Reshaping a nanobody against a Venturia Lsm domain protein

The target was an Lsm domain-containing protein from Venturia, and the sequence used may cover only one domain of it.

Target sequence: MDPYTYLMQFVNQTLRIEIHDERFFIGRLKCVDQGCNLILVGTHEYRPPTDVQDQRRLITLGRHPTGHIPYESRFVGLVVIPKTQQRRLELEQQASDTNARAPFQLSPHGDHREPLRLV

The binding site lay across several beta strands and nearby loops, where aromatic side chains mingled with polar and charged ones. The binder was a nanobody (VHH) of 126 residues.

Starting nanobody: QVQLVESGGGSVQAGGSLRLSCAASGNIESIAARGWFRQAPGKEREGVAALHVILRWIYYADSVKGRFTVSLDNAKNTVYLQMNSLKPEDTALYYCAAGNRFFDDLDRWLNSVDYWGQGTQVTVSA

Here is the predicted structure of the unmutated complex.
Amino acid sequence: MDPYTYLMQFVNQTLRIEIHDERFFIGRLKCVDQGCNLILVGTHEYRPPTDVQDQRRLITLGRHPTGHIPYESRFVGLVVIPKTQQRRLELEQQASDTNARAPFQLSPHGDHREPLRLV
Amino acid sequence: QVQLVESGGGSVQAGGSLRLSCAASGNIESIAARGWFRQAPGKEREGVAALHVILRWIYYADSVKGRFTVSLDNAKNTVYLQMNSLKPEDTALYYCAAGNRFFDDLDRWLNSVDYWGQGTQVTVSA
């Protein structure tokens, strides 16, 4: 399945999109263009804290005070996520069902998926 | 634009409970943070609790931890503050607050609140 047709399946669904500078966005996918750029609406931006690597280490060791990385966030509304920035895409997890669509990686062949990773 | 309407204030004796409500209307999709601040006479406004509306992260001022609980009813777009084991020092005008930005620090959030309610008085007698 080509990447464009694959991404179109998620239109009107809520995605979490991580980009290469470790920010992530949660918003509803509105459009996919021919270059596989993603247009999100109702979108919130999440920025990692400066010490994010220390925070991750504490979580791995089971010593983190809250159990989550304290991202700061802001509403940004309509955003375009370029294909070249898309590091990881995840679907919003359903309450009783974790086998929603797996995270997908854009492939020139359109045929390989890694399992959904929950955050 | 977002409008906030709080209710539920009143007078109680020390050790009593109150539940405040804050209904939101308007462009609520833009809200990342909701919560409560309070201001006693002659004092600065201080943070009580904050909630991230998407990720449901919650944090409280140290003075209210274990006594106050924030919750969100999505169907009614309403945030609640359940206040238990009330003390005379909890006496204040309580404001609901909402903002387009979320911080894990109530003081930082105070400076970034975009919308305020009109306030509801809570009075705790000895």

Residues are numbered sequentially along each chain, not by an antibody scheme. However reasonable they look, all structures and binding effects described here were computed rather than measured.

In the starting model, the nanobody's CDR1 met target H44 and F75, while CDR2 lay against H44, Y46, H68, Y71 and S73. In CDR3, binder N100 and F102 formed backbone-to-backbone hydrogen bonds with target F75 and S73, and binder R108 made a salt bridge with target E72. Each candidate carried one or more replacements in the nanobody and was compared with the baseline, the best design up to that point.

1. A32L, in CDR1, brought a large predicted loss. The alanine had only grazed target H44 and S73, and with leucine the nanobody could not be placed reliably. A branched side chain probably needed more room than this spot offered. The starting design remained the baseline.

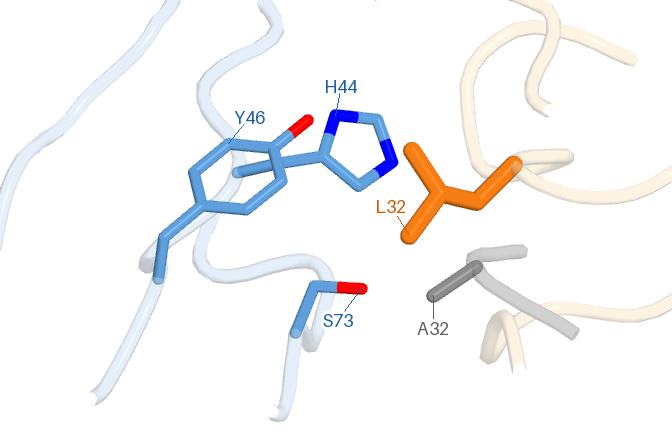
A32L beside target H44, Y46 and S73, with the old side chain in gray, the new one in orange and target residues in blue. The close-ups each come from a single predicted structure, whose polar contacts are dashed; some don't hold up in repeat predictions, and the text doesn't count them.

2. I54V, in CDR2, underperformed in silico. The isoleucine had rested against target H44, whereas the valine candidate gave no trustworthy complex. Valine keeps the branching but is one carbon smaller, so the extra nonpolar reach may have mattered. I54 was retained.

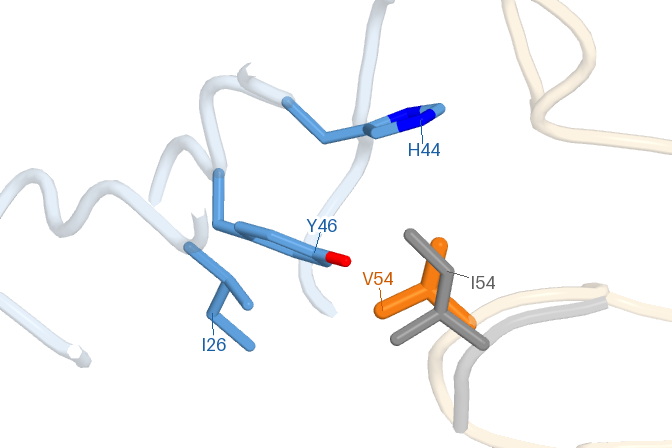
I54V near target I26, H44 and Y46, with the variant laid onto the earlier design's pose.

3. W57Y, in CDR2, came out ahead in the prediction. Tryptophan had lain against target H68 and Y71, and tyrosine kept only the H68 contact. The smaller ring may have fitted more comfortably beside this loop, although the contacts alone did not explain the gain. W57Y was carried forward.

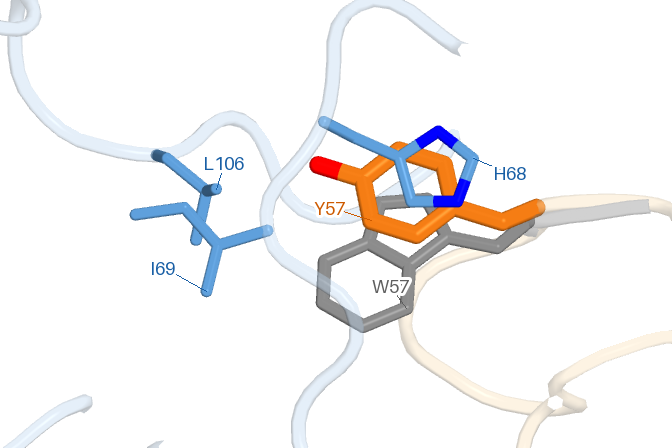
W57Y near target H68, I69 and L106, with the old binder laid onto the new pose.

4. With H52D, in CDR2, the modelled interaction got stronger. In the current baseline, the histidine merely brushed target Y71 and S73. Aspartate sat against target Y46 and hydrogen-bonded to it, and the nanobody shifted on the site. A carboxylate is a good acceptor for a tyrosine hydroxyl, which plausibly accounted for the gain. H52D joined the baseline.

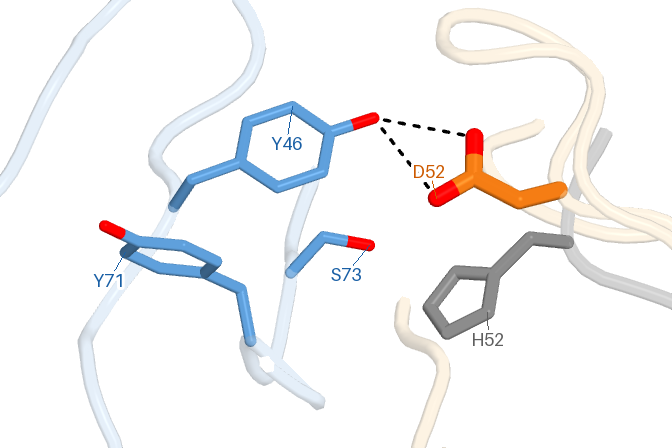
H52D with target Y46, Y71 and S73.

5. F102Y/D104S, both in CDR3, was predicted to be advantageous. Position 102 kept its backbone hydrogen bond to target S73, while serine touched target P70 more lightly than aspartate had. Removing a negative charge in the neighbourhood of target E72 might have helped, but no new contact explained the result, and neither replacement was tested alone. Both were kept.

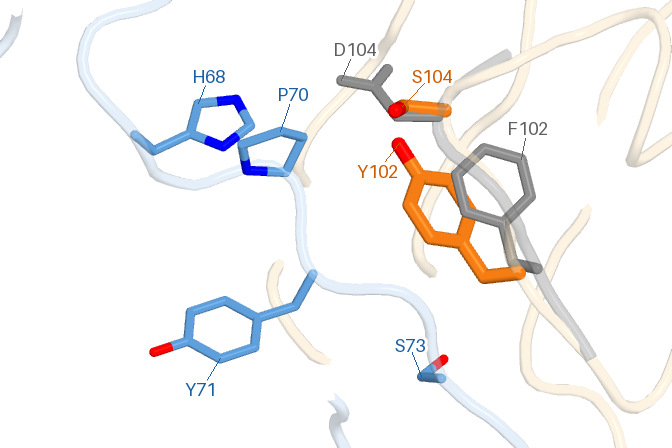
F102Y/D104S with target H68, P70, Y71 and S73.

6. A32S, in CDR1, left the prediction essentially unchanged. Where alanine had skimmed target H44, S73 and F75, serine hydrogen-bonded to H44 and to the F75 backbone in a shifted pose. A hydroxyl must give up water to enter an interface, and the new bonds may only have repaid that cost. The baseline kept alanine.

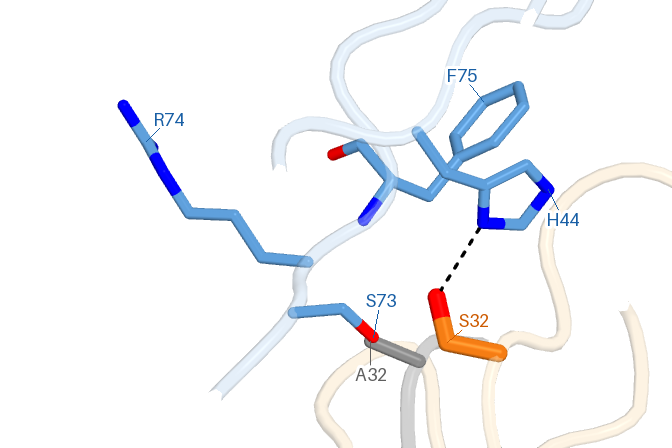
A32S with target H44, S73, R74 and F75.

7. L55M/R56I, in CDR2, came out far behind in the prediction. L55 had nestled against target I26 and Y46, while R56 had no persistent partner. No dependable binding mode emerged for the candidate. Flexible methionine may have fitted the patch less well than leucine, or the loss of arginine may have disturbed the loop. Neither replacement was adopted.

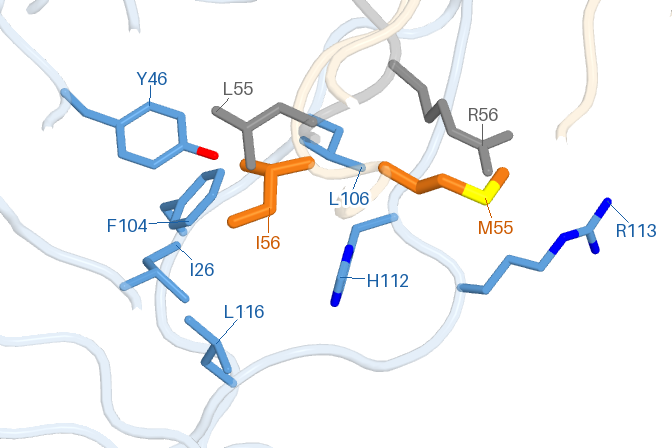
L55M/R56I with target residues including I26, Y46, F104 and L106.

8. Y102E, in CDR3, was predicted to be severely damaging. The tyrosine's backbone had bonded to that of target S73, but with glutamate the position of the nanobody became uncertain. Glutamate offers the same backbone groups, which suggested that the side chain mattered too: the ring may have steadied the loop, or the new charge may have been repelled by target E72. The baseline stood.

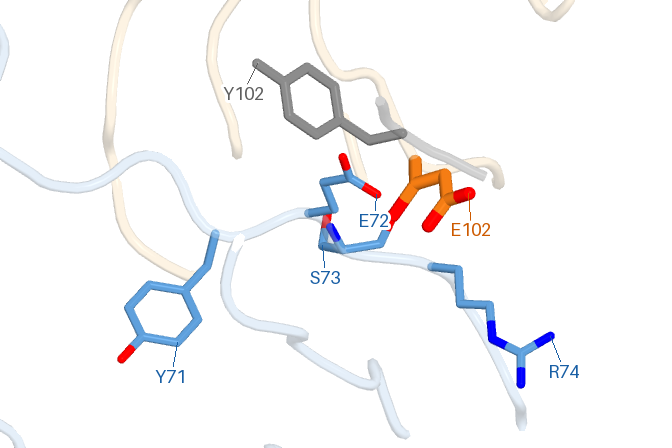
Y102E with target Y71, E72, S73 and R74.

9. A32P/R56I, spanning CDR1 and CDR2, underperformed by a wide margin in silico. A32 had made glancing contact with target H44, S73 and F75, R56 had made none that lasted, and the candidate yielded no credible complex. Proline restricts the backbone and removes its amide hydrogen, so it could have distorted CDR1. However, R56I was also present in candidate 7, and the blame could not be assigned. Both replacements were dropped.

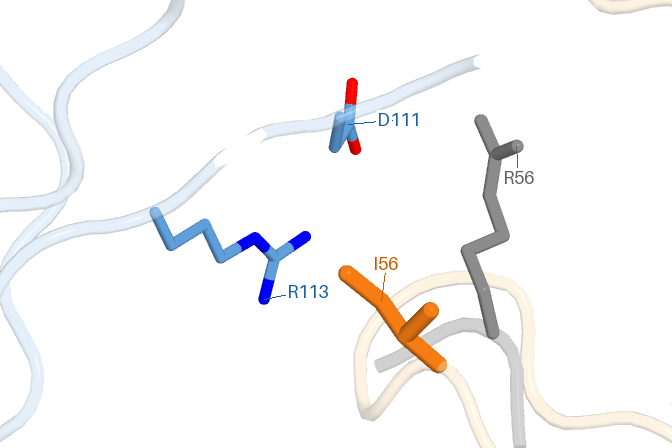
R56I near target D111 and R113, with the variant laid onto the earlier design's pose.

10. S104G, in CDR3, was predicted to be tolerated, with no clear change. Serine had just reached target P70, and glycine lightly touched P70, Y71 and E72. The pose moved, bringing binder Y59 against target H68 and P70. Greater loop flexibility may have offset the added contact. Serine stayed in the baseline.

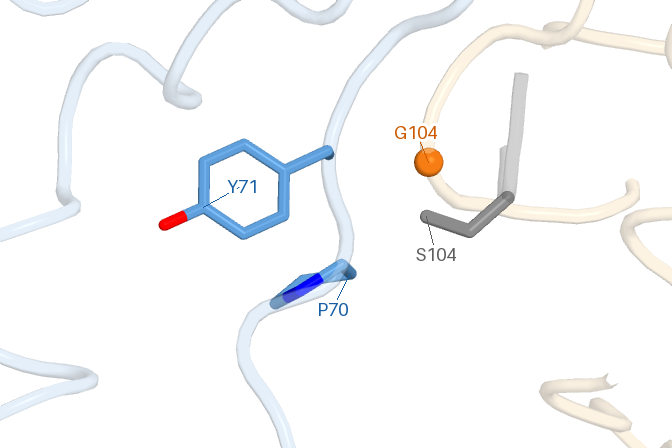
S104G with target P70 and Y71.

11. With E29S/I54D/L55Y/Y102Q, spread over all three CDRs, the modelled interaction got much weaker. Binder E29 had leaned on target G42 and F75, I54 on I26 and H44, and L55 on I26 and Y46, while Y102 had bonded to the S73 backbone. The candidate had no reliable placement. Putting a charge at nonpolar position 54 and removing the ring at 102 were both plausible causes, but the effects could not be separated. None of the replacements was kept.

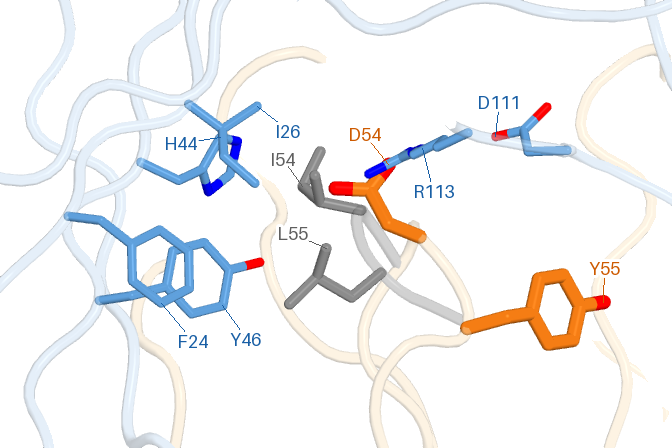
I54D/L55Y near target F24, I26, H44 and Y46, with the variant laid onto the earlier design's pose.

12. E29D, in CDR1, came out level with the baseline in the prediction. Glutamate had lain against target G42 and F75, whereas the shorter aspartate only brushed H44 and F75 as the nanobody moved. With the charge preserved, the longer side chain's packing seemed to count for little. E29 remained.

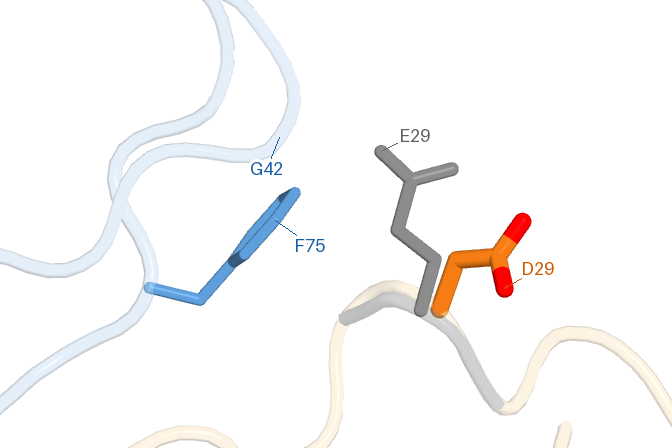
E29D with target G42 and F75.

13. S30T/R34I/Y102F/F103Y, in CDR1 and CDR3, outperformed the baseline in silico. Position 30 still rested on target F75, position 102 kept its backbone bond to S73, and position 103 still lay against E72. Neither residue at 34 engaged the target steadily. The pose shifted, and binder Y59 gained a hydrogen bond to target H68. The benefit may therefore have been indirect, and no single replacement could be credited. All four were carried forward.

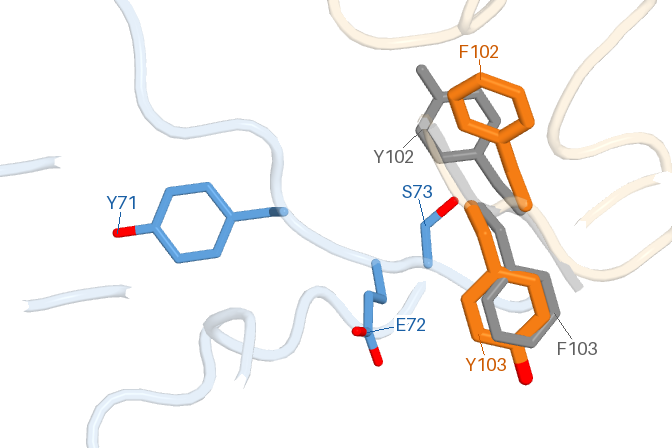
Y102F/F103Y with target Y71, E72 and S73.

14. T30S/D52H/Y57W/Y103F, which restored starting residues across the three CDRs, produced a large predicted loss. In a shifted pose, positions 30, 57 and 103 stayed against target F75, H68 and E72, respectively. Histidine at 52, however, lost the hydrogen bond to target Y46 and only grazed Y46, Y71 and S73. Candidates 3 and 4 pointed to the reversions at 57 and 52 as likely contributors. The baseline was unchanged.

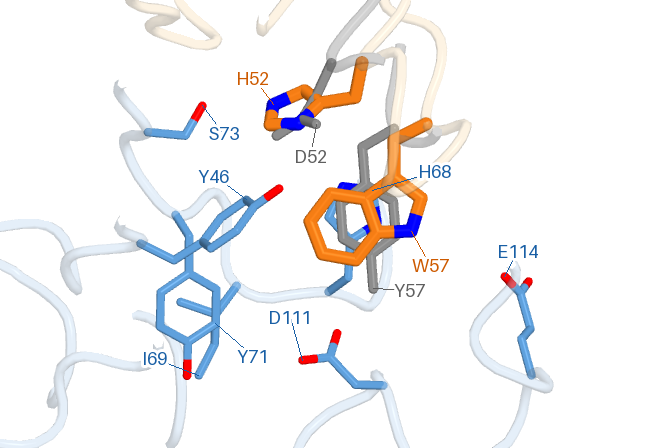
Y57W/D52H with target residues including Y46, H68, Y71 and S73.

15. D52I/S104M, in CDR2 and CDR3, fell far behind in the prediction. D52 had been hydrogen-bonded to target Y46 and S104 had lightly touched P70, but the candidate gave no convincing bound arrangement. An isoleucine side chain cannot accept that bond, and methionine may have been too bulky beside P70. Either could have caused the loss, and both were discarded.

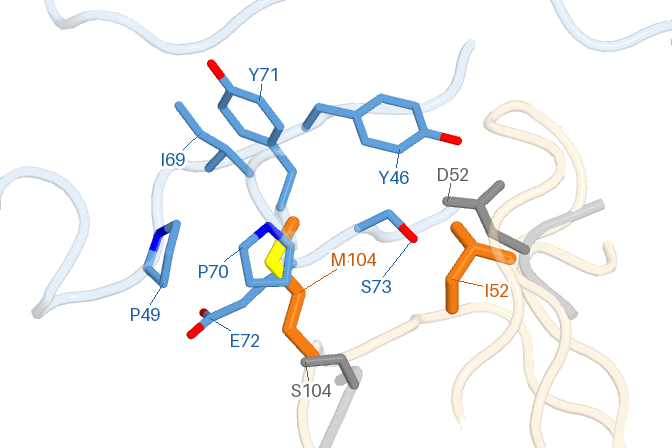
S104M/D52I near target Y46, P70, Y71 and S73, with the variant laid onto the earlier design's pose.

The best design overall was candidate 13, which came out far ahead of the starting nanobody in the prediction. It carried S30T/R34I/H52D/W57Y/F103Y/D104S, with position 102 back at its original phenylalanine.

Final nanobody: QVQLVESGGGSVQAGGSLRLSCAASGNIETIAAIGWFRQAPGKEREGVAALDVILRYIYYADSVKGRFTVSLDNAKNTVYLQMNSLKPEDTALYYCAAGNRFYSDLDRWLNSVDYWGQGTQVTVSA

Its interface was predicted with confidence. Beyond the contacts along the strands, binder I28, V53 and framework L72 gathered around target F104, and framework N77 met target P103.

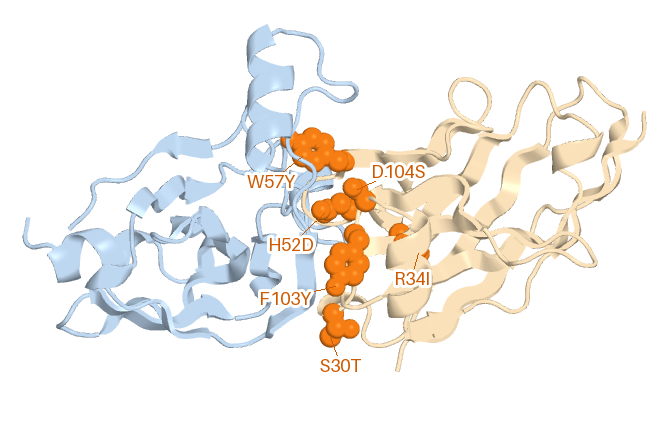
The whole final complex, with the target in pale blue, the binder in pale orange and side chains that differ from the start as orange spheres.

Against this target, the predictions favored a CDR2 that combined nonpolar packing with a well-placed acceptor: isoleucine at 54 and leucine at 55 over target I26, H44 and Y46, and aspartate at 52 bonded to Y46. Beside target H68, tyrosine was preferred to tryptophan at 57, with binder Y59 adding a hydrogen bond. CDR3 paired its backbone with target S73 and F75 through positions 102 and 100, and met target E72 with an aromatic ring at 103 and arginine at 108. Every baseline had phenylalanine or tyrosine at 102, and serine or threonine at 30 against target F75.

The predictions allowed alanine or serine at 32, serine or glycine at 104, and either acidic residue at 29. They argued against leucine at 32, shortening I54 to valine, and glutamate at 102. Proline at 32, isoleucine at 52 or 56, aspartate at 54, methionine or tyrosine at 55, glutamine at 102 and methionine at 104 also looked risky, although each was seen only alongside other replacements.